Scientist: The target is a WxcM-like domain-containing protein from Segatella copri. Its site presents strand edges lined with both greasy and charged side chains, so a binder must satisfy backbone hydrogen bonds while accommodating both.

The target sequence is: MKQEIANIIQLPKIFDPRGNLTVAEEQKNIPFHIKHVEWRYGMPAGTSLDPDIHHPKQVFIALSGSFTIEIKDGESTGSFFLNHPYQGLYLAENVEFKVRNCSSGAVILQLS

The starting 77-residue minibinder is: QHYPRQSVDLRGADNPMLWMMQFPDGSLEIDILLFAPDADPDDPRARAESADVLAEIRLTLRPDGTIRTTVEERPLQ

This is the structural model for those sequences.
Amino acid sequence: MKQEIANIIQLPKIFDPRGNLTVAEEQKNIPFHIKHVEWRYGMPAGTSLDPDIHHPKQVFIALSGSFTIEIKDGESTGSFFLNHPYQGLYLAENVEFKVRNCSSGAVILQLS
Amino acid sequence: QHYPRQSVDLRGADNPMLWMMQFPDGSLEIDILLFAPDADPDDPRARAESADVLAEIRLTLRPDGTIRTTVEERPLQ
Repeated sequence: MKQEIANIIQLPKIFDPRGNLTVAEEQKNIPFHIKHVEWRYGMPAGTSLDPDIHHPKQVFIALSGSFTIEIKDGESTGSFFLNHPYQGLYLAENVEFKVRNCSSGAVILQLS
Repeated sequence: QHYPRQSVDLRGADNPMLWMMQFPDGSLEIDILLFAPDADPDDPRARAESADVLAEIRLTLRPDGTIRTTVEERPLQ
């Protein structure tokens, strides 16, 4: 799978006495200007969502729980497992993807 | 898709930062901070606590699955 269309972004994990801090900043660790933040929740365990083929650049983060992003690049496929808020998956514009296999209580964050 | 979905548009915002805190009880706090120009870029905590924050959108995800959203704006003086 070519990294220019999809790749994992490591976000800073900073210890704080209250818990663990993670910071996402446009043009530092998020490779675009962030204009939209969306989150989804309430999916039953094992849920898959419909494919998306027309979208801007985006980053996926598992705020809670886990899920898999399957991507399609021509006849090739790739799959990325997300289960920590300090790891994001970058997708280039219009890369076909499908969210699969949400865990119980998964919360999906999308930056775009 | 019939599952709950919430979103925030940041159109017109300058240099937004997301500050995500994961607590030991499993809860998560997400702050979306909108900065005035020239905020110190080198320390995200100092920027989040500075007088240069123009607005904060806070999401609290509780371990029982509930989500709370608040918005605070700081008017120009």

Colleague: The structures are computed, so every binding effect is a prediction rather than a measurement. Substitutions are always in the binder, and each variant is compared with its parent, the best design so far.

Scientist: With arginine 5 to leucine and methionine 20 to leucine, would binding get stronger?

Colleague: Yes, it is predicted to, and this becomes the parent. Position 5 gives up a salt bridge to target Glu38 but escapes the like charge of target Arg40, still touching both. Binder Leu20 reaches beyond target Thr22 to hydrophobic Ile61 and Leu109. Either change could be responsible.

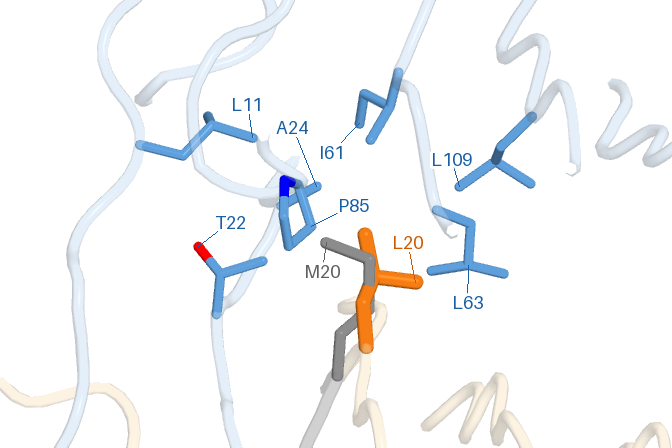
Methionine 20 to leucine, old side chain gray and new orange, with target residues including Thr22, Ile61 and Leu109 in blue. These views use one predicted model apiece and draw its polar contacts as dashes; the text follows the consensus of the predictions, so the two can differ.

Scientist: Would binding suffer with valine 8 to alanine, leucine 20 to glutamine and isoleucine 30 to leucine?

Colleague: Yes, predicted binding suffers. Binder Ala8 keeps its backbone pairing, but Gln20 loses target Ile61 and Leu109, and binder Leu30 trades target Trp39 for Leu109. A polar amide may suit that greasy patch poorly.

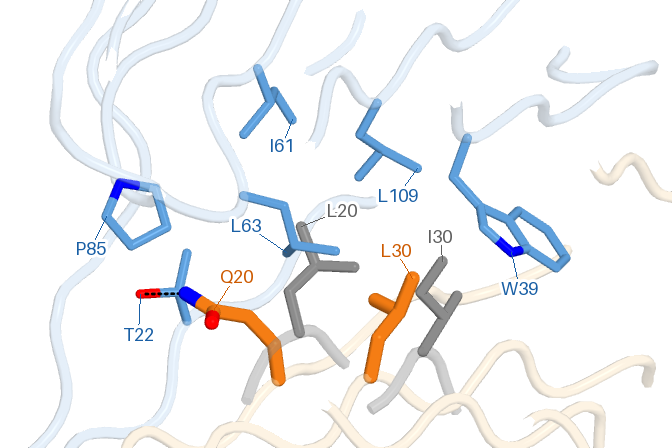
Leucine 20 to glutamine and isoleucine 30 to leucine, near target Trp39, Ile61 and Leu109.

Scientist: True or false: leucine 5 to phenylalanine, leucine 10 to serine and leucine 18 to phenylalanine would boost affinity.

Colleague: False; modelled affinity falls. Position 5 keeps its partners, while positions 10 and 18 both lose target Val37. Binder Phe18 settles against target Thr22, Ala24 and Ile61, apparently without compensating.

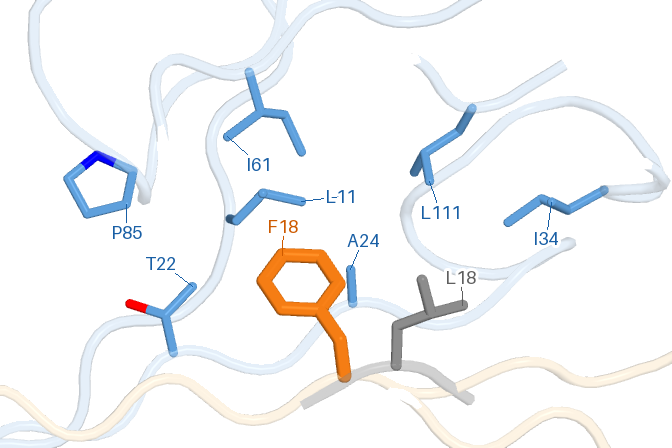
Leucine 18 to phenylalanine, near target Thr22, Ala24 and Ile61.

Scientist: How would you classify tyrosine 3 to leucine with asparagine 15 to tyrosine?

Colleague: Affinity-reducing, by prediction. Binder Tyr3 lies against target Arg40, Met43, Pro44, Thr47 and Leu49, whereas leucine finds no lasting contact. Position 15 only grazes target Glu26 either way, so the lost ring is the likelier cause.

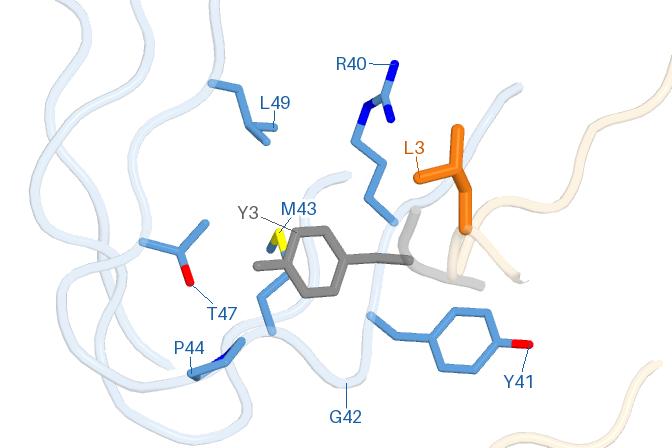
Tyrosine 3 to leucine, near target Arg40, Met43 and Leu49.

Scientist: Would proline 24 to tyrosine, isoleucine 30 to methionine and threonine 60 to leucine strengthen binding?

Colleague: No, predicted binding stays about the same, so the parent stands. Binder Tyr24 adds a backbone hydrogen bond to target Arg18, binder Met30 exchanges target Leu63 for Val37 and Leu109, and position 60 stays off the interface.

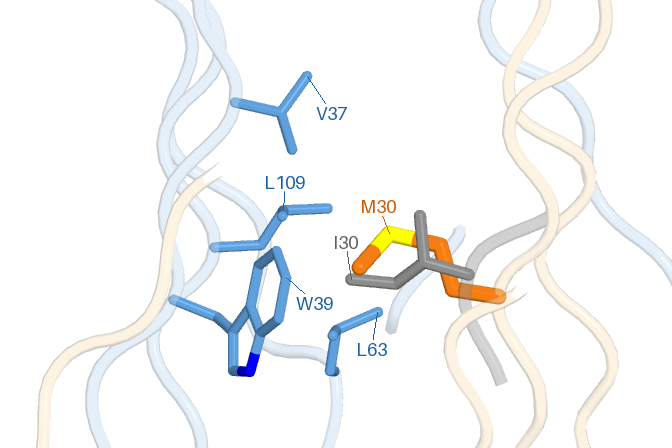
Isoleucine 30 to methionine, near target Val37, Trp39, Leu63 and Leu109.

Scientist: Would leucine 18 to lysine, leucine 20 to isoleucine and leucine 28 to phenylalanine hurt binding?

Colleague: Yes, severely in the prediction, and the binder cannot be placed reliably. These leucines cover hydrophobic target residues including Val37, Ile61 and Leu63. Burying a charge or crowding that surface could each be costly.

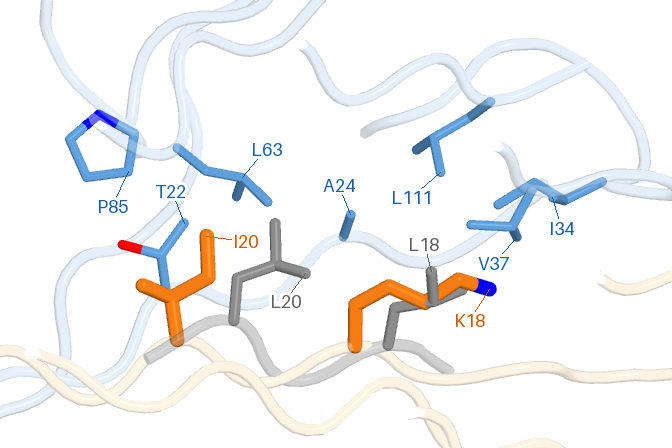
Leucine 20 to isoleucine and leucine 18 to lysine, near target Thr22, Ala24 and Val37.

Scientist: True or false: asparagine 15 to isoleucine would raise affinity.

Colleague: False; computed affinity drops. A glancing contact with target Glu26 disappears. This loop may prefer a polar residue, but so slight a contact explains little.

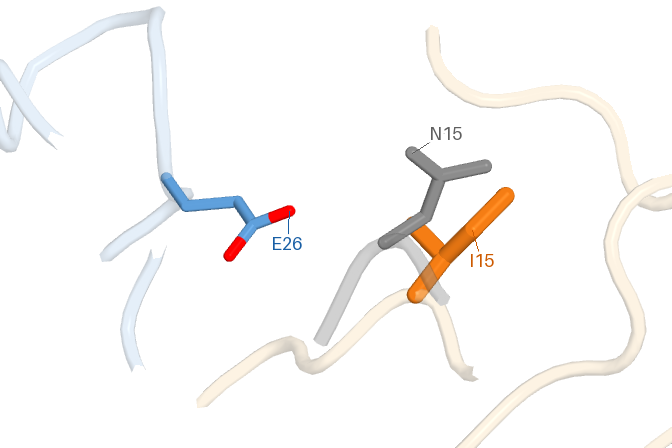
Asparagine 15 to isoleucine, near target Glu26.

Scientist: Is leucine 18 to methionine affinity-enhancing, affinity-reducing or neutral?

Colleague: Affinity-reducing, as modelled. The backbone bond to target Ala24 survives, but the side chain moves from target Val37 to Leu109. Branched leucine seems to fit better than flexible methionine.

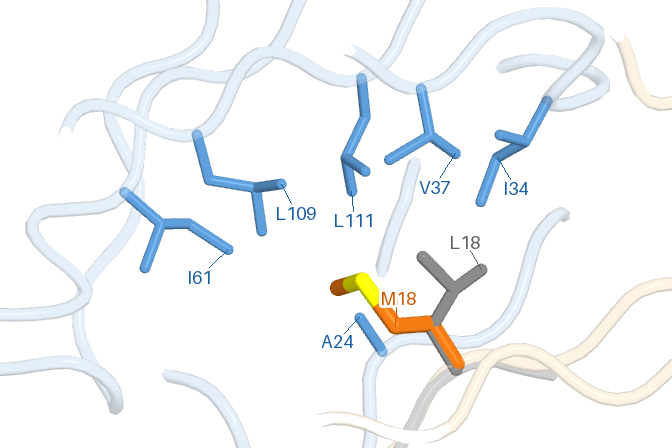
Leucine 18 to methionine, near target Ala24, Val37 and Leu109.

Scientist: If the binder carried leucine 10 to lysine, would it bind more strongly?

Colleague: No, binding is expected to weaken. The backbone still pairs with target Lys35, but packing against that residue and Val37 is lost. Placing one lysine beside another may also bring repulsion.

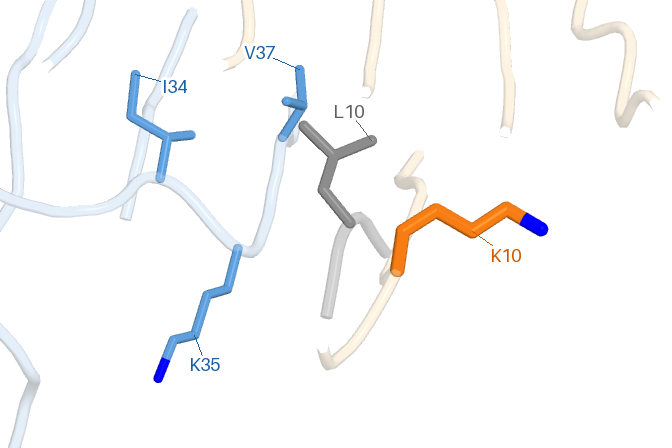
Leucine 10 to lysine, near target Ile34, Lys35 and Val37.

Scientist: Would binding suffer with leucine 20 to glycine and isoleucine 32 to valine?

Colleague: Yes, predicted binding suffers greatly, leaving no trustworthy bound arrangement. Glycine removes the side chain covering target Thr22, Ile61 and Leu109. That probably matters more than trimming binder Ile32, which only brushes target Val37, though neither is tested alone.

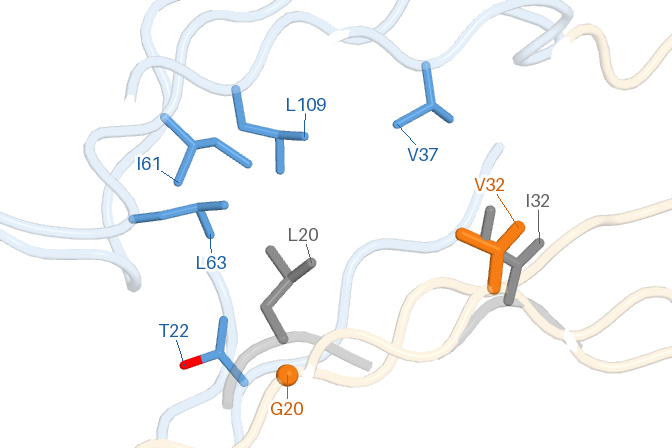
Leucine 20 to glycine and isoleucine 32 to valine, near target Val37, Ile61 and Leu109.

Scientist: True or false: glutamine 6 to glycine would boost affinity.

Colleague: True, predicted affinity rises, and the glycine is carried forward. It keeps the backbone hydrogen bond to target Trp39 while giving up packing against it. Glutamine may fit awkwardly there, but the contacts do not explain the gain.

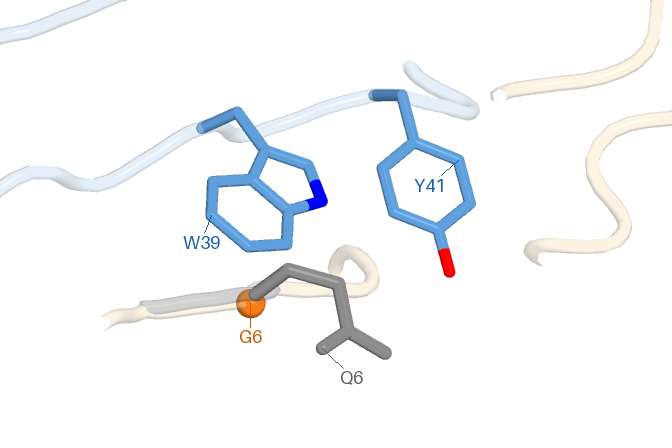
Glutamine 6 to glycine, near target Trp39 and Tyr41.

Scientist: Classify the variant with glutamine 1 to tyrosine, arginine 11 to asparagine and methionine 21 to valine.

Colleague: It is predicted to be affinity-reducing. Binder Met21 spans target Asp16 and Arg18 through Leu21, while the shorter valine reaches only Leu21. Position 11 loses its backbone bond to target Lys35, and binder Tyr1 merely skims target Asp52. Both losses may contribute.

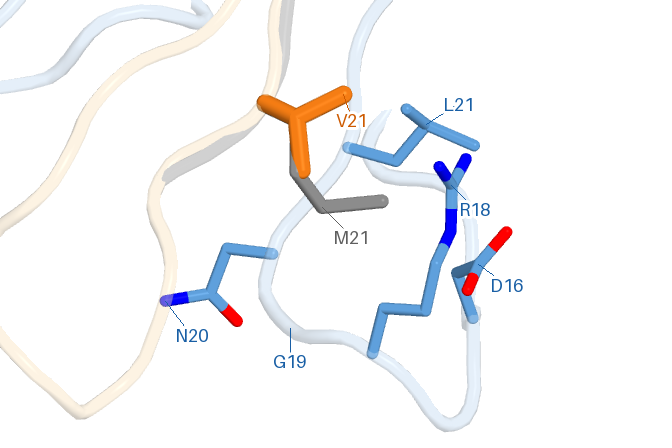
Methionine 21 to valine, near target Asp16, Arg18 and Leu21.

Scientist: Would proline 16 to threonine, methionine 21 to tryptophan and arginine 47 to lysine strengthen binding?

Colleague: Yes, modelled binding strengthens, and all three enter the parent. Binder Thr16, which has the amide hydrogen proline lacks, gains a backbone bond with target Glu26. Binder Trp21 spreads across target Asp16, Arg18, Gly19 and Leu21, and binder Lys47 preserves the salt bridge to target Glu25. The credit cannot be divided.

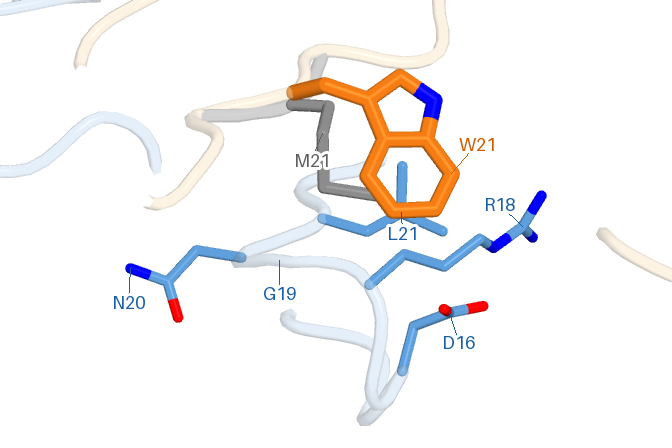
Methionine 21 to tryptophan, near target Asp16, Arg18 and Leu21.

Scientist: Would leucine 10 to tryptophan with arginine 11 to glutamate harm binding?

Colleague: Yes, that is the prediction. Binder Trp10 touches more of the target, from Ile34 through Val37, but position 11 drifts from target Lys35 and binder Leu18 loses target Val37. The bulky ring may displace useful packing.

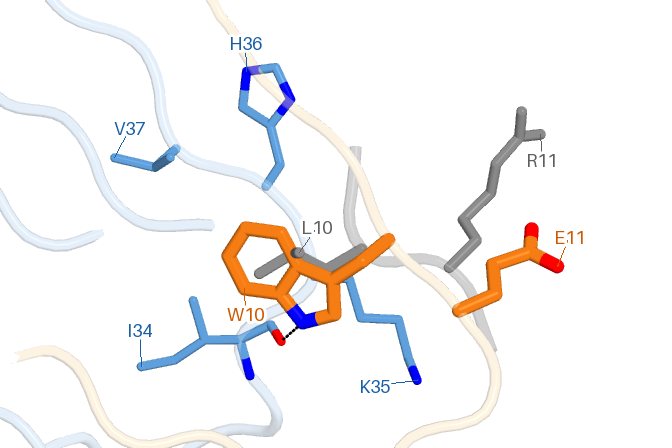
Leucine 10 to tryptophan and arginine 11 to glutamate, near target Ile34 through Val37.

Scientist: True or false: proline 4 to arginine with leucine 59 to isoleucine would raise affinity.

Colleague: True, computed affinity goes up, and both are kept. Position 4 still pairs with target Tyr41, and position 59 still rests on target Trp39. Binder Leu61 picks up target Val107 while binder Tyr3 loses target Pro44, leaving the cause unclear.

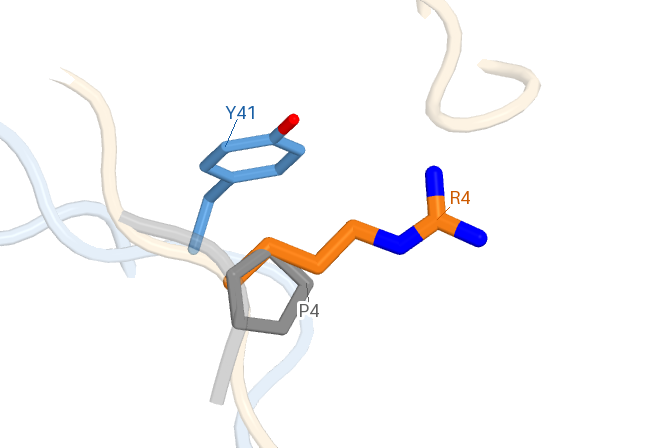
Proline 4 to arginine, near target Tyr41.

Scientist: How would you classify histidine 2 to aspartate with threonine 69 to isoleucine?

Colleague: Neutral, by prediction, so neither is kept. Binder Asp2 sits closer against target Pro44 and binder Ile69 grazes target Trp39, while binder Ile67 loses target Tyr41. These small shifts may cancel.

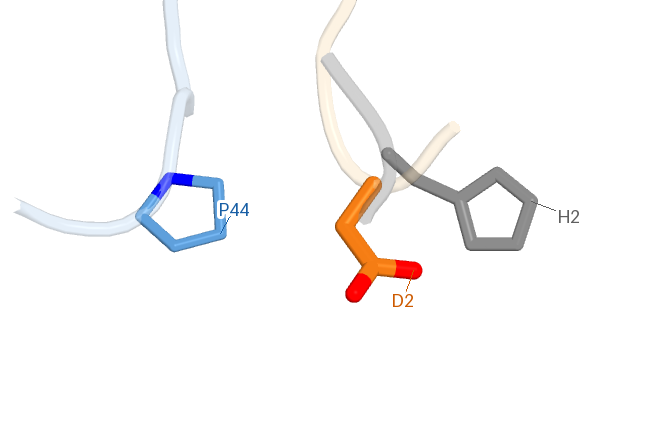
Histidine 2 to aspartate, near target Pro44.

Scientist: Would aspartate 14 to glutamate make binding stronger?

Colleague: No, expected binding is about the same, and the parent remains. Both acids carry the same charge and hardly reach target Glu26 and His33.

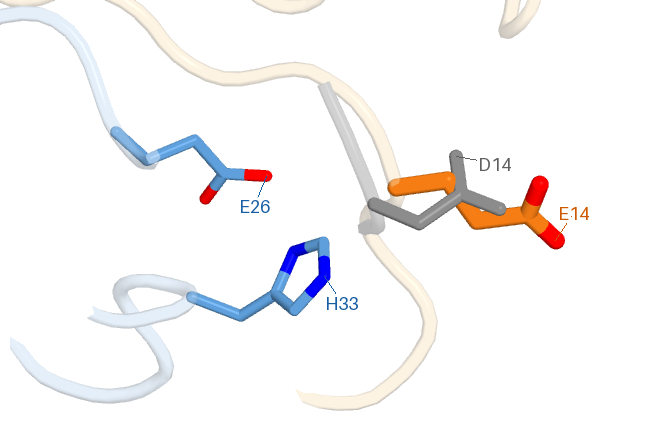
Aspartate 14 to glutamate, near target Glu26 and His33.

Scientist: Would binding suffer with histidine 2 to aspartate and leucine 33 to tyrosine?

Colleague: No, it is predicted to hold steady, and neither is adopted. Binder Asp2 again meets target Pro44, seemingly to little effect, and position 33 stays clear of the target.

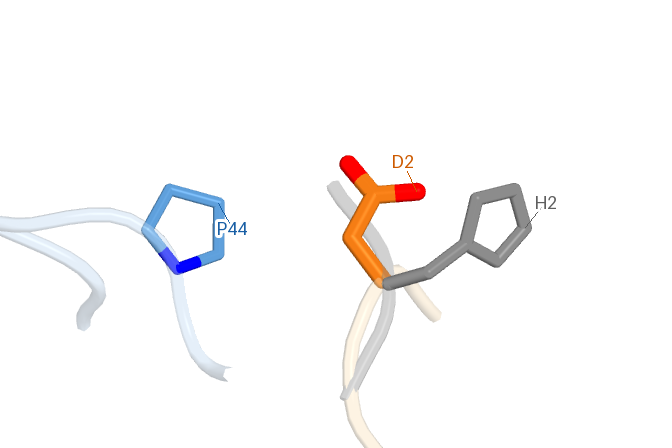
Histidine 2 to aspartate, beside target Pro44.

Scientist: True or false: aspartate 14 to glutamate, tryptophan 21 to tyrosine and isoleucine 67 to serine would boost affinity.

Colleague: False; modelled affinity stays level, and the parent stands. Binder Tyr21 hydrogen-bonds to target Asp16 and Arg18, while binder Ser67 gives up most packing against target Trp39 and Tyr41. A gain may offset a loss.

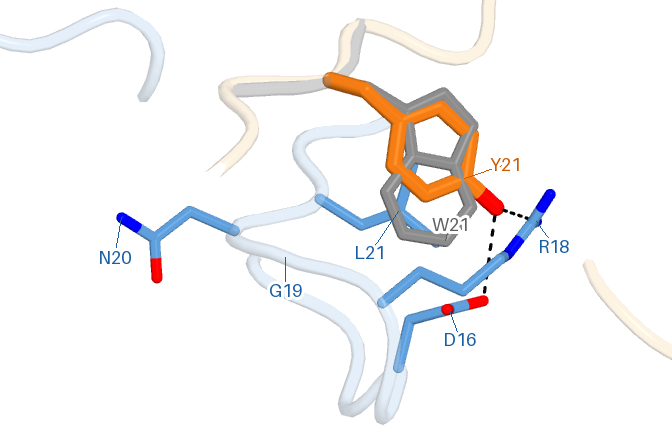
Tryptophan 21 to tyrosine, near target Asp16, Arg18 and Leu21.

Scientist: Which design is best overall?

Colleague: The one carrying Arg4, Leu5, Gly6, Thr16, Leu20, Trp21, Lys47 and Ile59, predicted to bind far better than the start: QHYRLGSVDLRGADNTMLWLWQFPDGSLEIDILLFAPDADPDDPRAKAESADVLAEIRITLRPDGTIRTTVEERPLQ

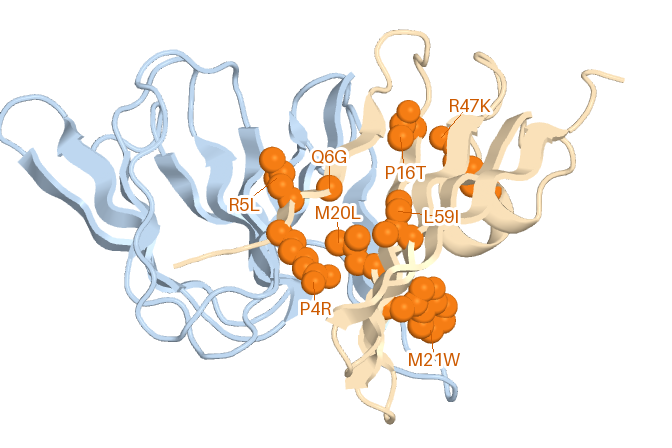
The final complex, target pale blue and binder pale orange, with side chains that differ from the start as orange spheres.

Scientist: So what does this target want from a binder?

Colleague: The predictions favor two paired strands: binder positions 4, 6 and 8 along target Tyr41, Trp39 and Val37, and binder positions 16, 18, 20 and 22 along target Glu26, Ala24, Thr22 and Asn20. On that frame they favor leucines at 10, 18 and 20, facing the surface around target Lys35, Val37, Ile61 and Leu109, and glycine over glutamine at 6. Tyrosine at 3 and a large side chain at 21 cover the target's loops, while hydrophobic residues at 28, 30, 59 and 67 and a positive charge at 47 complete the modelled interface.

They disfavor variants that put polar or charged residues in place of those three leucines, enlarge 10 or 18, shrink 3, 20 or 21, or make 15 hydrophobic. Extra contacts alone do not ensure better predicted binding.